The starting design was an antibody Fv, modelled with both its heavy and light chains against a DUF2958 domain-containing protein from Sphingomonas.

Target: MEIWFTQAERMRLLEAGAKALDDESIIPIARLFQPDGPGVWLVGELDPGNTGIAYGLADIGVGVPELGSFDLAELAMLRGALNLSVERDLAFVPRATLAELGRWATAAGRIVR

Starting design: VH: QVQLQESGGGLVQPRGSLKLSCAASGFSFKDFAMNWVRQAPGKGLEWVARIQSKHKDSATYYADSVRDRFTISRDDSQSMLYLQMNNLKTEDTGIYYCVREFIFRLFAYWGQGTTLTVSS VL: DIQLTQSPSSLAVSAGEKVTMNCKSSQNLLDAKSGINLLAWYRQKPGQSPKLLIYWASIRFSGVPDRFTGSGSGTDFTLTISSVQAEDLAVYYCKQDYYGPTFGGGTKLEIK

In silico complex, binder last:
């Protein structure tokens, strides 16, 4: 049900998930964000056994940003203060691995660009 | 369509033991934290225990009222959540709900509950 | 441990009336970094499991009718039902998500 990825990106995300690379080798393909809330998600893989499950770096605005899995259908249900949906950042250019971004996010207390 | 079905409730004497189960389907069980929440007859809700996803080493957390008596566990290959309850007390009587978290510990997905009665 | 005190403990209203119920937290639930109030509201109809209504103090969960409104910040929160319907007969609980989760004692809503 997700509408954030092109077909080519979806195939790359599934291929990355099938390879089961460690976090030092995964470069995120997409950045999702709440336009009216604090959430940011960097998406590196889709689970080929359950393609609605992504793996990446999540920052929900509370606590520390964390690497892990998240459900894309649930992100699609999420709303912020102005009742807006999660959006794709079309200006995102990946510049580091999930592991690097995770360490930088922990140091900063938020996902850095 | 997240589905959660509890089982294993029943009548137990004080200081007895019982193990509750929750069968999960419709989602990638291993990727989500799971909880038990209970409700005494005619009373409010009380969080009991939480077990993290496999990515967080299935770390466990307990309410003070059950610490050292209850053990939460999971079997990701069978999509099963468990609650082993030992040294049961009458105040443990209630309906026990299996709960899967939505984003940030929001309790959006609940089973139908299974009833434990602790009585002599 | 964060205590949530709900009031009133019960009330009865006629269908179509406006209902307001309150939840007071012993500690501040506003997360300064995110600006989010970590407070949710649940409805439990007789014989049913609880259902999530409102999260982050004011945001309706998917499928929740717009007659339900959450408001408040910090330590004082309110759930309002603008025009009560027969199916709103339930107990309503607030829950905090800032520390280990705790629930309020509930407000029982009856329809005359």

All structures and binding effects here were predicted rather than measured, and could be mistaken. Numbering is sequential along each chain, and binder residues are labelled heavy or light.

Heavy CDR-H3 lay against the target's Glu74, Leu75, Met77 and Leu78, a mostly hydrophobic stretch that light Tyr55 and Phe61 also reached. Heavy CDR-H1 and CDR-H2 met target strands carrying Ile53, Glu66 and Ser69, while light CDR-L1 covered target loops around Pro38 and Val62. This design served as the first lead.

## Trial 1: light Ser34

Light Ser34 to Val sent predicted affinity down and was dropped. Both side chains rested against target Pro38 and Gly61, so the more hydrophobic valine found no new partner. Elsewhere, heavy Ile103 lost touch with target Leu78, which may have contributed.

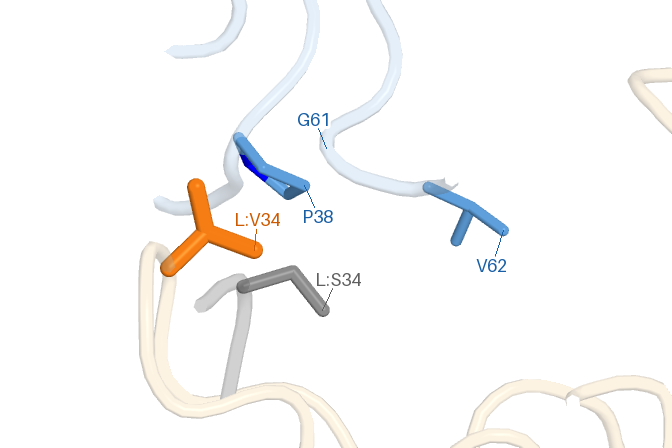
Light Ser34 to Val, with the old side chain gray, the new one orange, and target Pro38, Gly61 and Val62 blue. These views use one predicted model apiece and draw its polar contacts as dashes; the text follows the consensus of the predictions, so the two can differ.

## Trial 2: heavy Ser53

Tighter binding was computed for heavy Ser53 to Asp, which became the current lead. Neither residue made a lasting target contact from this CDR-H2 position, but nearby heavy His55 gained a hydrogen bond to target Ser69. The benefit may have been indirect, through the loop's shape.

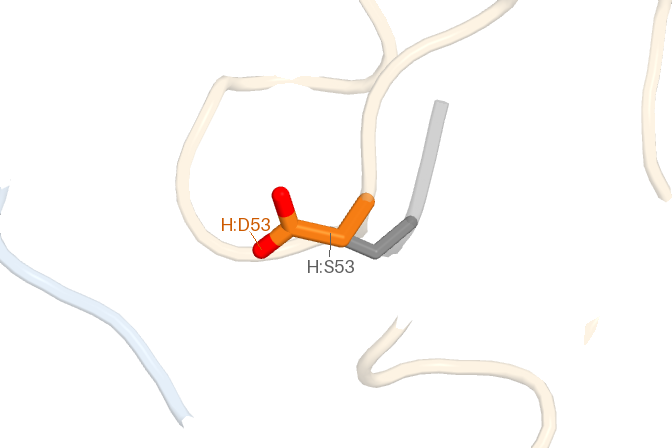
Heavy Ser53 to Asp, with no target residue near enough to draw.

## Trial 3: heavy Ile103

After heavy Ile103 to Leu, predicted affinity was much lower, and isoleucine stayed. It had touched target Leu75 and Leu78, whereas leucine reached only Leu78. Heavy Phe102 and light Phe61 also lost target Met77. The two side chains differ only in branching, which suggests that this hydrophobic patch was sensitive to shape.

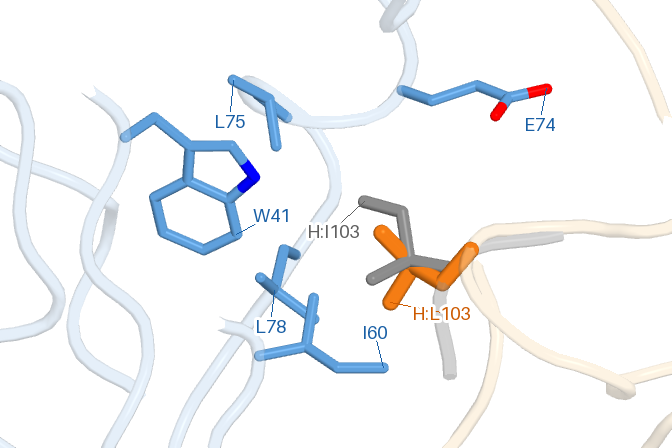
Heavy Ile103 to Leu, with target Glu74, Leu75 and Leu78.

## Trial 4: heavy His55

Heavy His55 to Asn left predicted affinity roughly flat and was not adopted. Histidine had lain against target Tyr55 and Gly68 and hydrogen-bonded to Ser69, while the smaller asparagine only grazed that strand. Light Asp31 picked up target Val62, but the contacts did not clearly explain the tolerance.

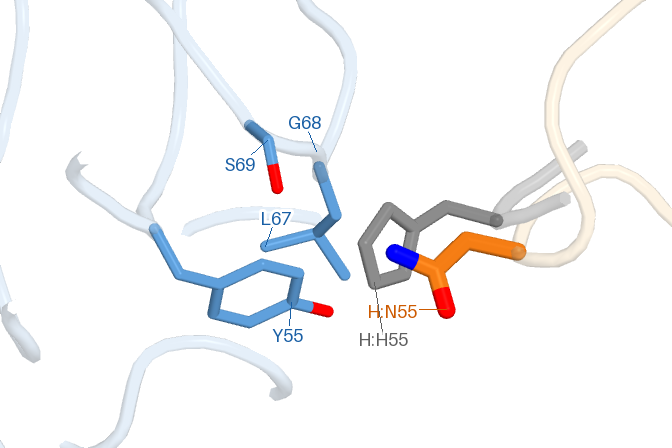
Heavy His55 to Asn, with target Tyr55, Gly68 and Ser69.

## Trial 5: light Lys33

Computed binding was essentially unaltered by light Lys33 to Arg, so the current lead stood. This CDR-L1 residue switched its hydrogen bond from the backbone of target Gly109 to that of Val62, and now touched Gly63. One positively charged donor apparently substituted for another.

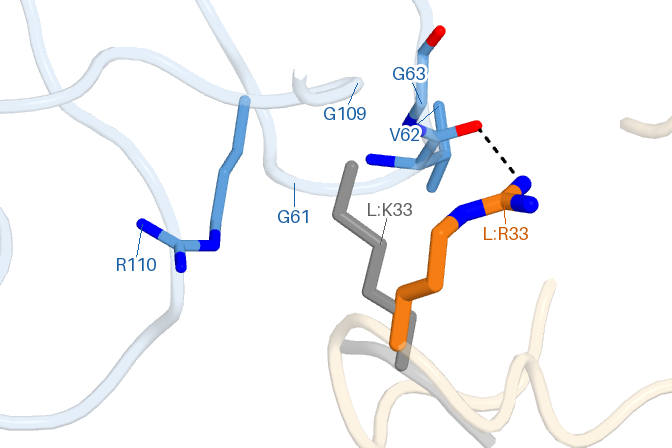
Light Lys33 to Arg, with target Val62, Gly63 and Gly109.

## Trial 6: heavy Ser28 and Tyr109, light Ile36

After heavy Ser28 to Asp, heavy Tyr109 to Arg and light Ile36 to Val, expected affinity was far lower, and all were discarded. In CDR-H1, heavy Asp28 gave up serine's contact with target Ile53 and put a negative charge near target Asp47. In CDR-H3, heavy Tyr109 had leaned on and hydrogen-bonded to target Glu74, which arginine scarcely reached despite its complementary charge. Light Val36 kept the contact with target Pro38. Repulsion and a loosened CDR-H3, which also lost contacts with target Met77 and Leu78, were plausible causes, but no edit was isolated.

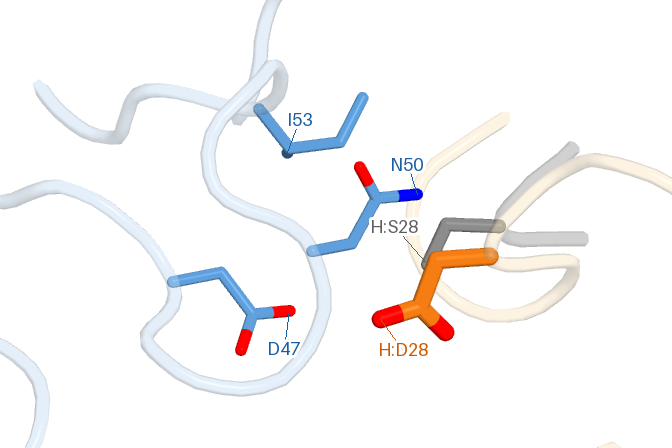
Heavy Ser28 to Asp, with target Asp47, Asn50 and Ile53.

## Trial 7: light Tyr55

Light Tyr55 to Glu sent predicted affinity sharply down and was rejected. This framework tyrosine had covered target Leu78 and hydrogen-bonded to the backbone of Arg79. Glutamate only brushed them, and its charge was probably a poor match for the leucine.

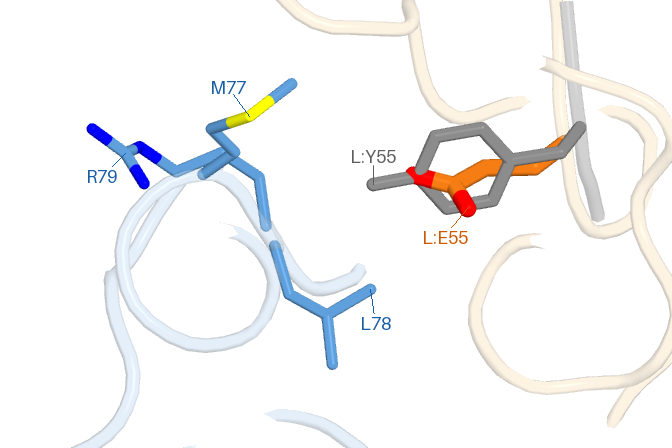
Light Tyr55 to Glu, with target Met77, Leu78 and Arg79.

## Trial 8: light Tyr55 again

Much weaker binding was computed for light Tyr55 to Trp, so tyrosine remained. Tryptophan still met target Leu78 but lost the bond to the Arg79 backbone. Contacts elsewhere rearranged, with heavy Phe102 trading target Met77 for Leu78. An aromatic ring alone seemed insufficient, and tyrosine's size and hydroxyl may both have mattered.

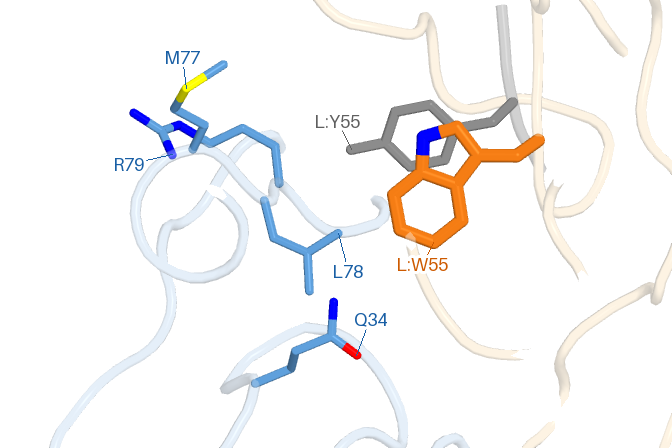
Light Tyr55 to Trp, with target Gln34, Leu78 and Arg79.

## Trial 9: light Ser62

After light Ser62 to Asp, modelled affinity was about the same, and the edit was left behind. Aspartate in CDR-L2 settled against target Met77, which serine had only skimmed. A carboxylate probably gains little from a nonpolar neighbour.

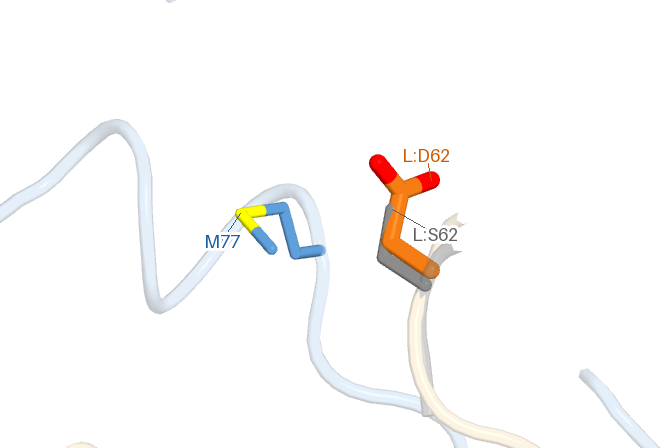
Light Ser62 to Asp, with target Met77.

## Trial 10: heavy Phe32

Heavy Phe32 to Ser came out about level in predicted affinity and was not kept. Removing this CDR-H1 ring removed its contacts with target Ile53 and Asp71. New salt bridges, from heavy Lys30 to target Asp47 and from heavy Arg100 to target Asp71, may have compensated.

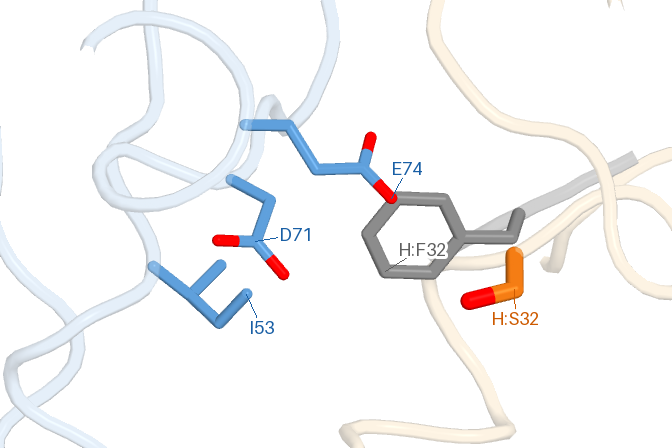
Heavy Phe32 to Ser, with target Ile53, Asp71 and Glu74.

## Trial 11: heavy Phe102

For heavy Phe102 to Tyr, computed binding hardly changed, and the current lead held. The ring stayed against target Glu74 and gained hydrogen bonds to the backbones of Glu74 and Leu78, but lost Met77. New hydrogen bonds must repay the cost of shedding water, so the exchange may have been even.

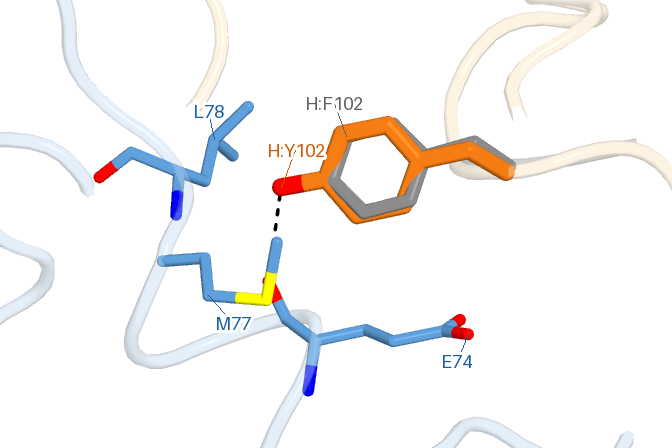
Heavy Phe102 to Tyr, with target Glu74, Met77 and Leu78.

## Trial 12: heavy Gln52, His55 and Lys56

After heavy Gln52 to Arg, His55 to Asn and Lys56 to Gln, predicted affinity was higher, and this CDR-H2 variant became the current lead. Heavy Gln52 had lacked a stable target partner, but arginine formed a salt bridge with target Glu66. Heavy Gln56 gave up lysine's bridge to that glutamate and hydrogen-bonded to the backbone of target Leu67. Heavy Asn55 lost target Tyr55 but retained Gly68 and the bond to Ser69.

Moving the positive charge may have let the loop engage both the acid and the strand's backbone. The asparagine edit had been neutral alone, and the other two were not tried separately, so the credit belonged to the set.

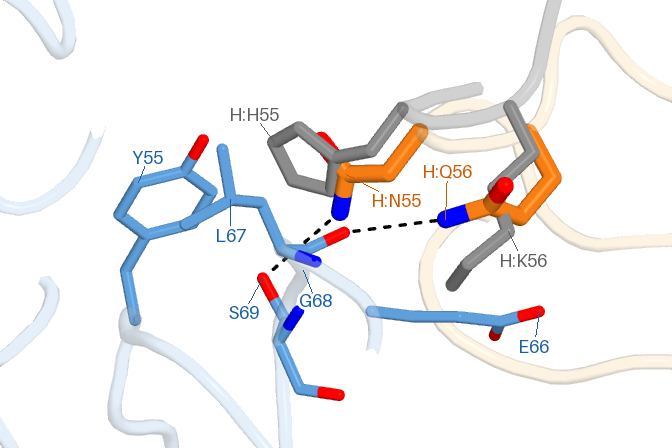
Heavy His55 to Asn and Lys56 to Gln, with target Glu66, Leu67, Gly68 and Ser69.

## Trial 13: heavy Phe104

Heavy Phe104 to Tyr registered as roughly flat in predicted affinity and was passed over. This CDR-H3 ring kept target Ile60 but lost Val62. The added hydroxyl made no hydrogen bond to the target and seemed merely tolerated.

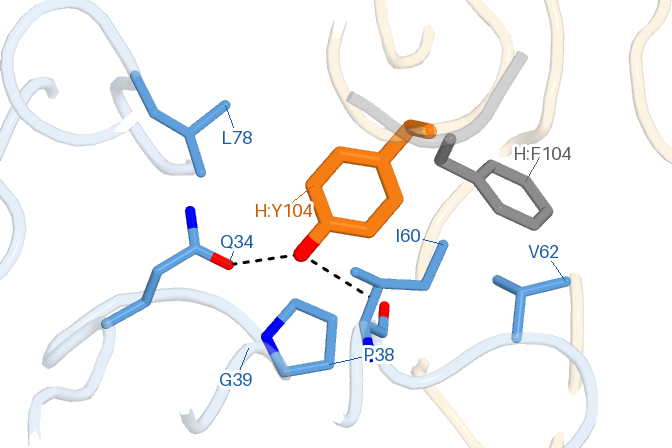
Heavy Phe104 to Tyr, with target Pro38, Ile60 and Val62.

## Trial 14: heavy Asp31 and Ile103, light Asp31

For heavy Asp31 to Tyr, heavy Ile103 to Leu and light Asp31 to Tyr together, computed binding was weaker, and none was retained. In CDR-H1, heavy Tyr31 exchanged a hydrogen bond to target Ser69 for one to Asp47 and added contact with Ile53. In CDR-L1, light Tyr31 spread over target Gly61, Val62 and Gly63, a loop that aspartate had hardly met. Heavy Leu103 kept target Leu78 but lost Glu74 and Leu75. Its earlier showing made leucine a suspect, though the tyrosines could also have contributed.

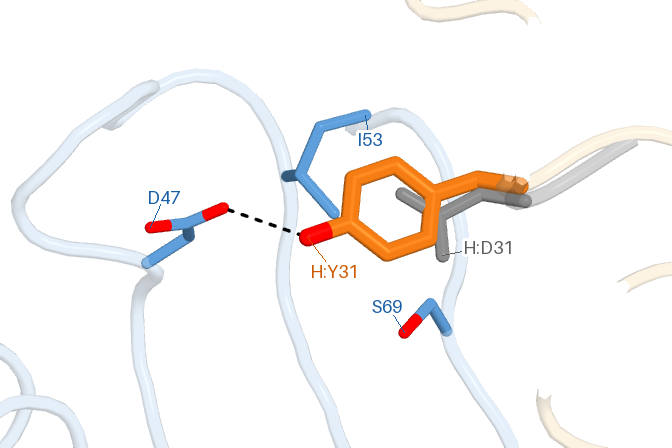
Heavy Asp31 to Tyr, with target Asp47, Ile53 and Ser69.

## Trial 15: heavy Asp31, light Asp31 and Lys33

After heavy Asp31 to Tyr, light Asp31 to Tyr and light Lys33 to Arg, expected affinity was lower, leaving the current lead in place. The tyrosines repeated their previous contacts, and light Tyr31 added a hydrogen bond to the backbone of target Gly63. Light Arg33 bonded to the target backbone at Ala108, replacing lysine's bonds at Gly63 and Gly109. Broader contact thus brought no predicted benefit even with heavy Ile103 intact, and the contacts did not single out a cause.

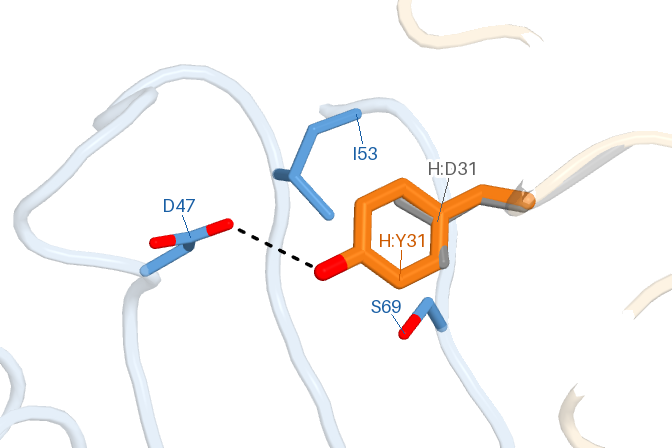
Heavy Asp31 to Tyr, beside target Asp47, Ile53 and Ser69.

## Trial 16: light Ile36, Leu38 and Tyr55

Light Ile36 to Leu, Leu38 to Tyr and Tyr55 to Arg sent predicted affinity far down and were abandoned. In CDR-L1, light Leu36 kept target Pro38 and added Gly37, while light Tyr38 kept target Val62 and bonded to the Gly61 backbone. Light Arg55 preserved tyrosine's contacts with target Leu78 and Arg79. However, the antibody shifted on the target: heavy Ile103 lost target Leu78, and heavy Asp31 lost its bond to target Ser69. Replacing light Tyr55 may again have been costly, but its share could not be separated.

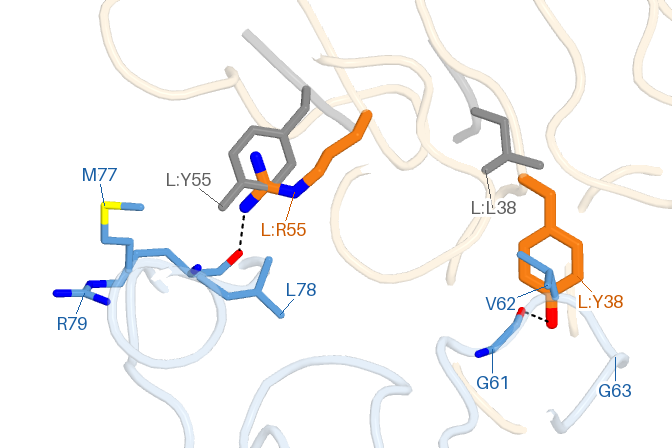
Light Tyr55 to Arg and Leu38 to Tyr, with target Gly61, Val62, Leu78 and Arg79.

## The best design and its lessons

The best design came from trial 12 and carried heavy Gln52 to Arg, Ser53 to Asp, His55 to Asn and Lys56 to Gln. It was predicted to bind better than the start, with a confidently modelled interface.

Final design: VH: QVQLQESGGGLVQPRGSLKLSCAASGFSFKDFAMNWVRQAPGKGLEWVARIRDKNQDSATYYADSVRDRFTISRDDSQSMLYLQMNNLKTEDTGIYYCVREFIFRLFAYWGQGTTLTVSS VL: DIQLTQSPSSLAVSAGEKVTMNCKSSQNLLDAKSGINLLAWYRQKPGQSPKLLIYWASIRFSGVPDRFTGSGSGTDFTLTISSVQAEDLAVYYCKQDYYGPTFGGGTKLEIK

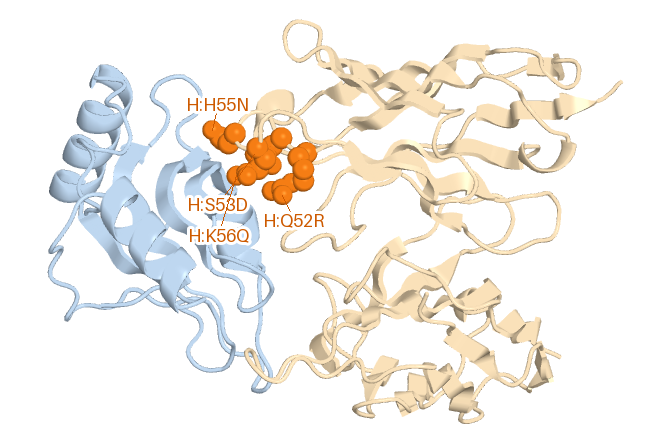
The whole final complex, with the target pale blue, the binder pale orange, and side chains changed from the start as orange spheres.

The predictions favored a closely fitted hydrophobic centre, with isoleucine at heavy 103 against target Leu75 and Leu78, and tyrosine at light 55 covering target Leu78 while bonding to the Arg79 backbone. Heavy Arg100 and Tyr109 supplied polar partners for target Glu74, and heavy 102 and 104 accepted either phenylalanine or tyrosine. In CDR-H2, they favored aspartate at heavy 53, together with arginine at heavy 52 facing target Glu66 and neutral amides at heavy 55 and 56 bonding along the strand.

They disfavored leucine at heavy 103, valine at light 34 and every replacement tried at light 55. Less certainly, since these edits came in groups, they argued against an acid at heavy 28 near target Asp47, and against tyrosines at position 31 of both chains.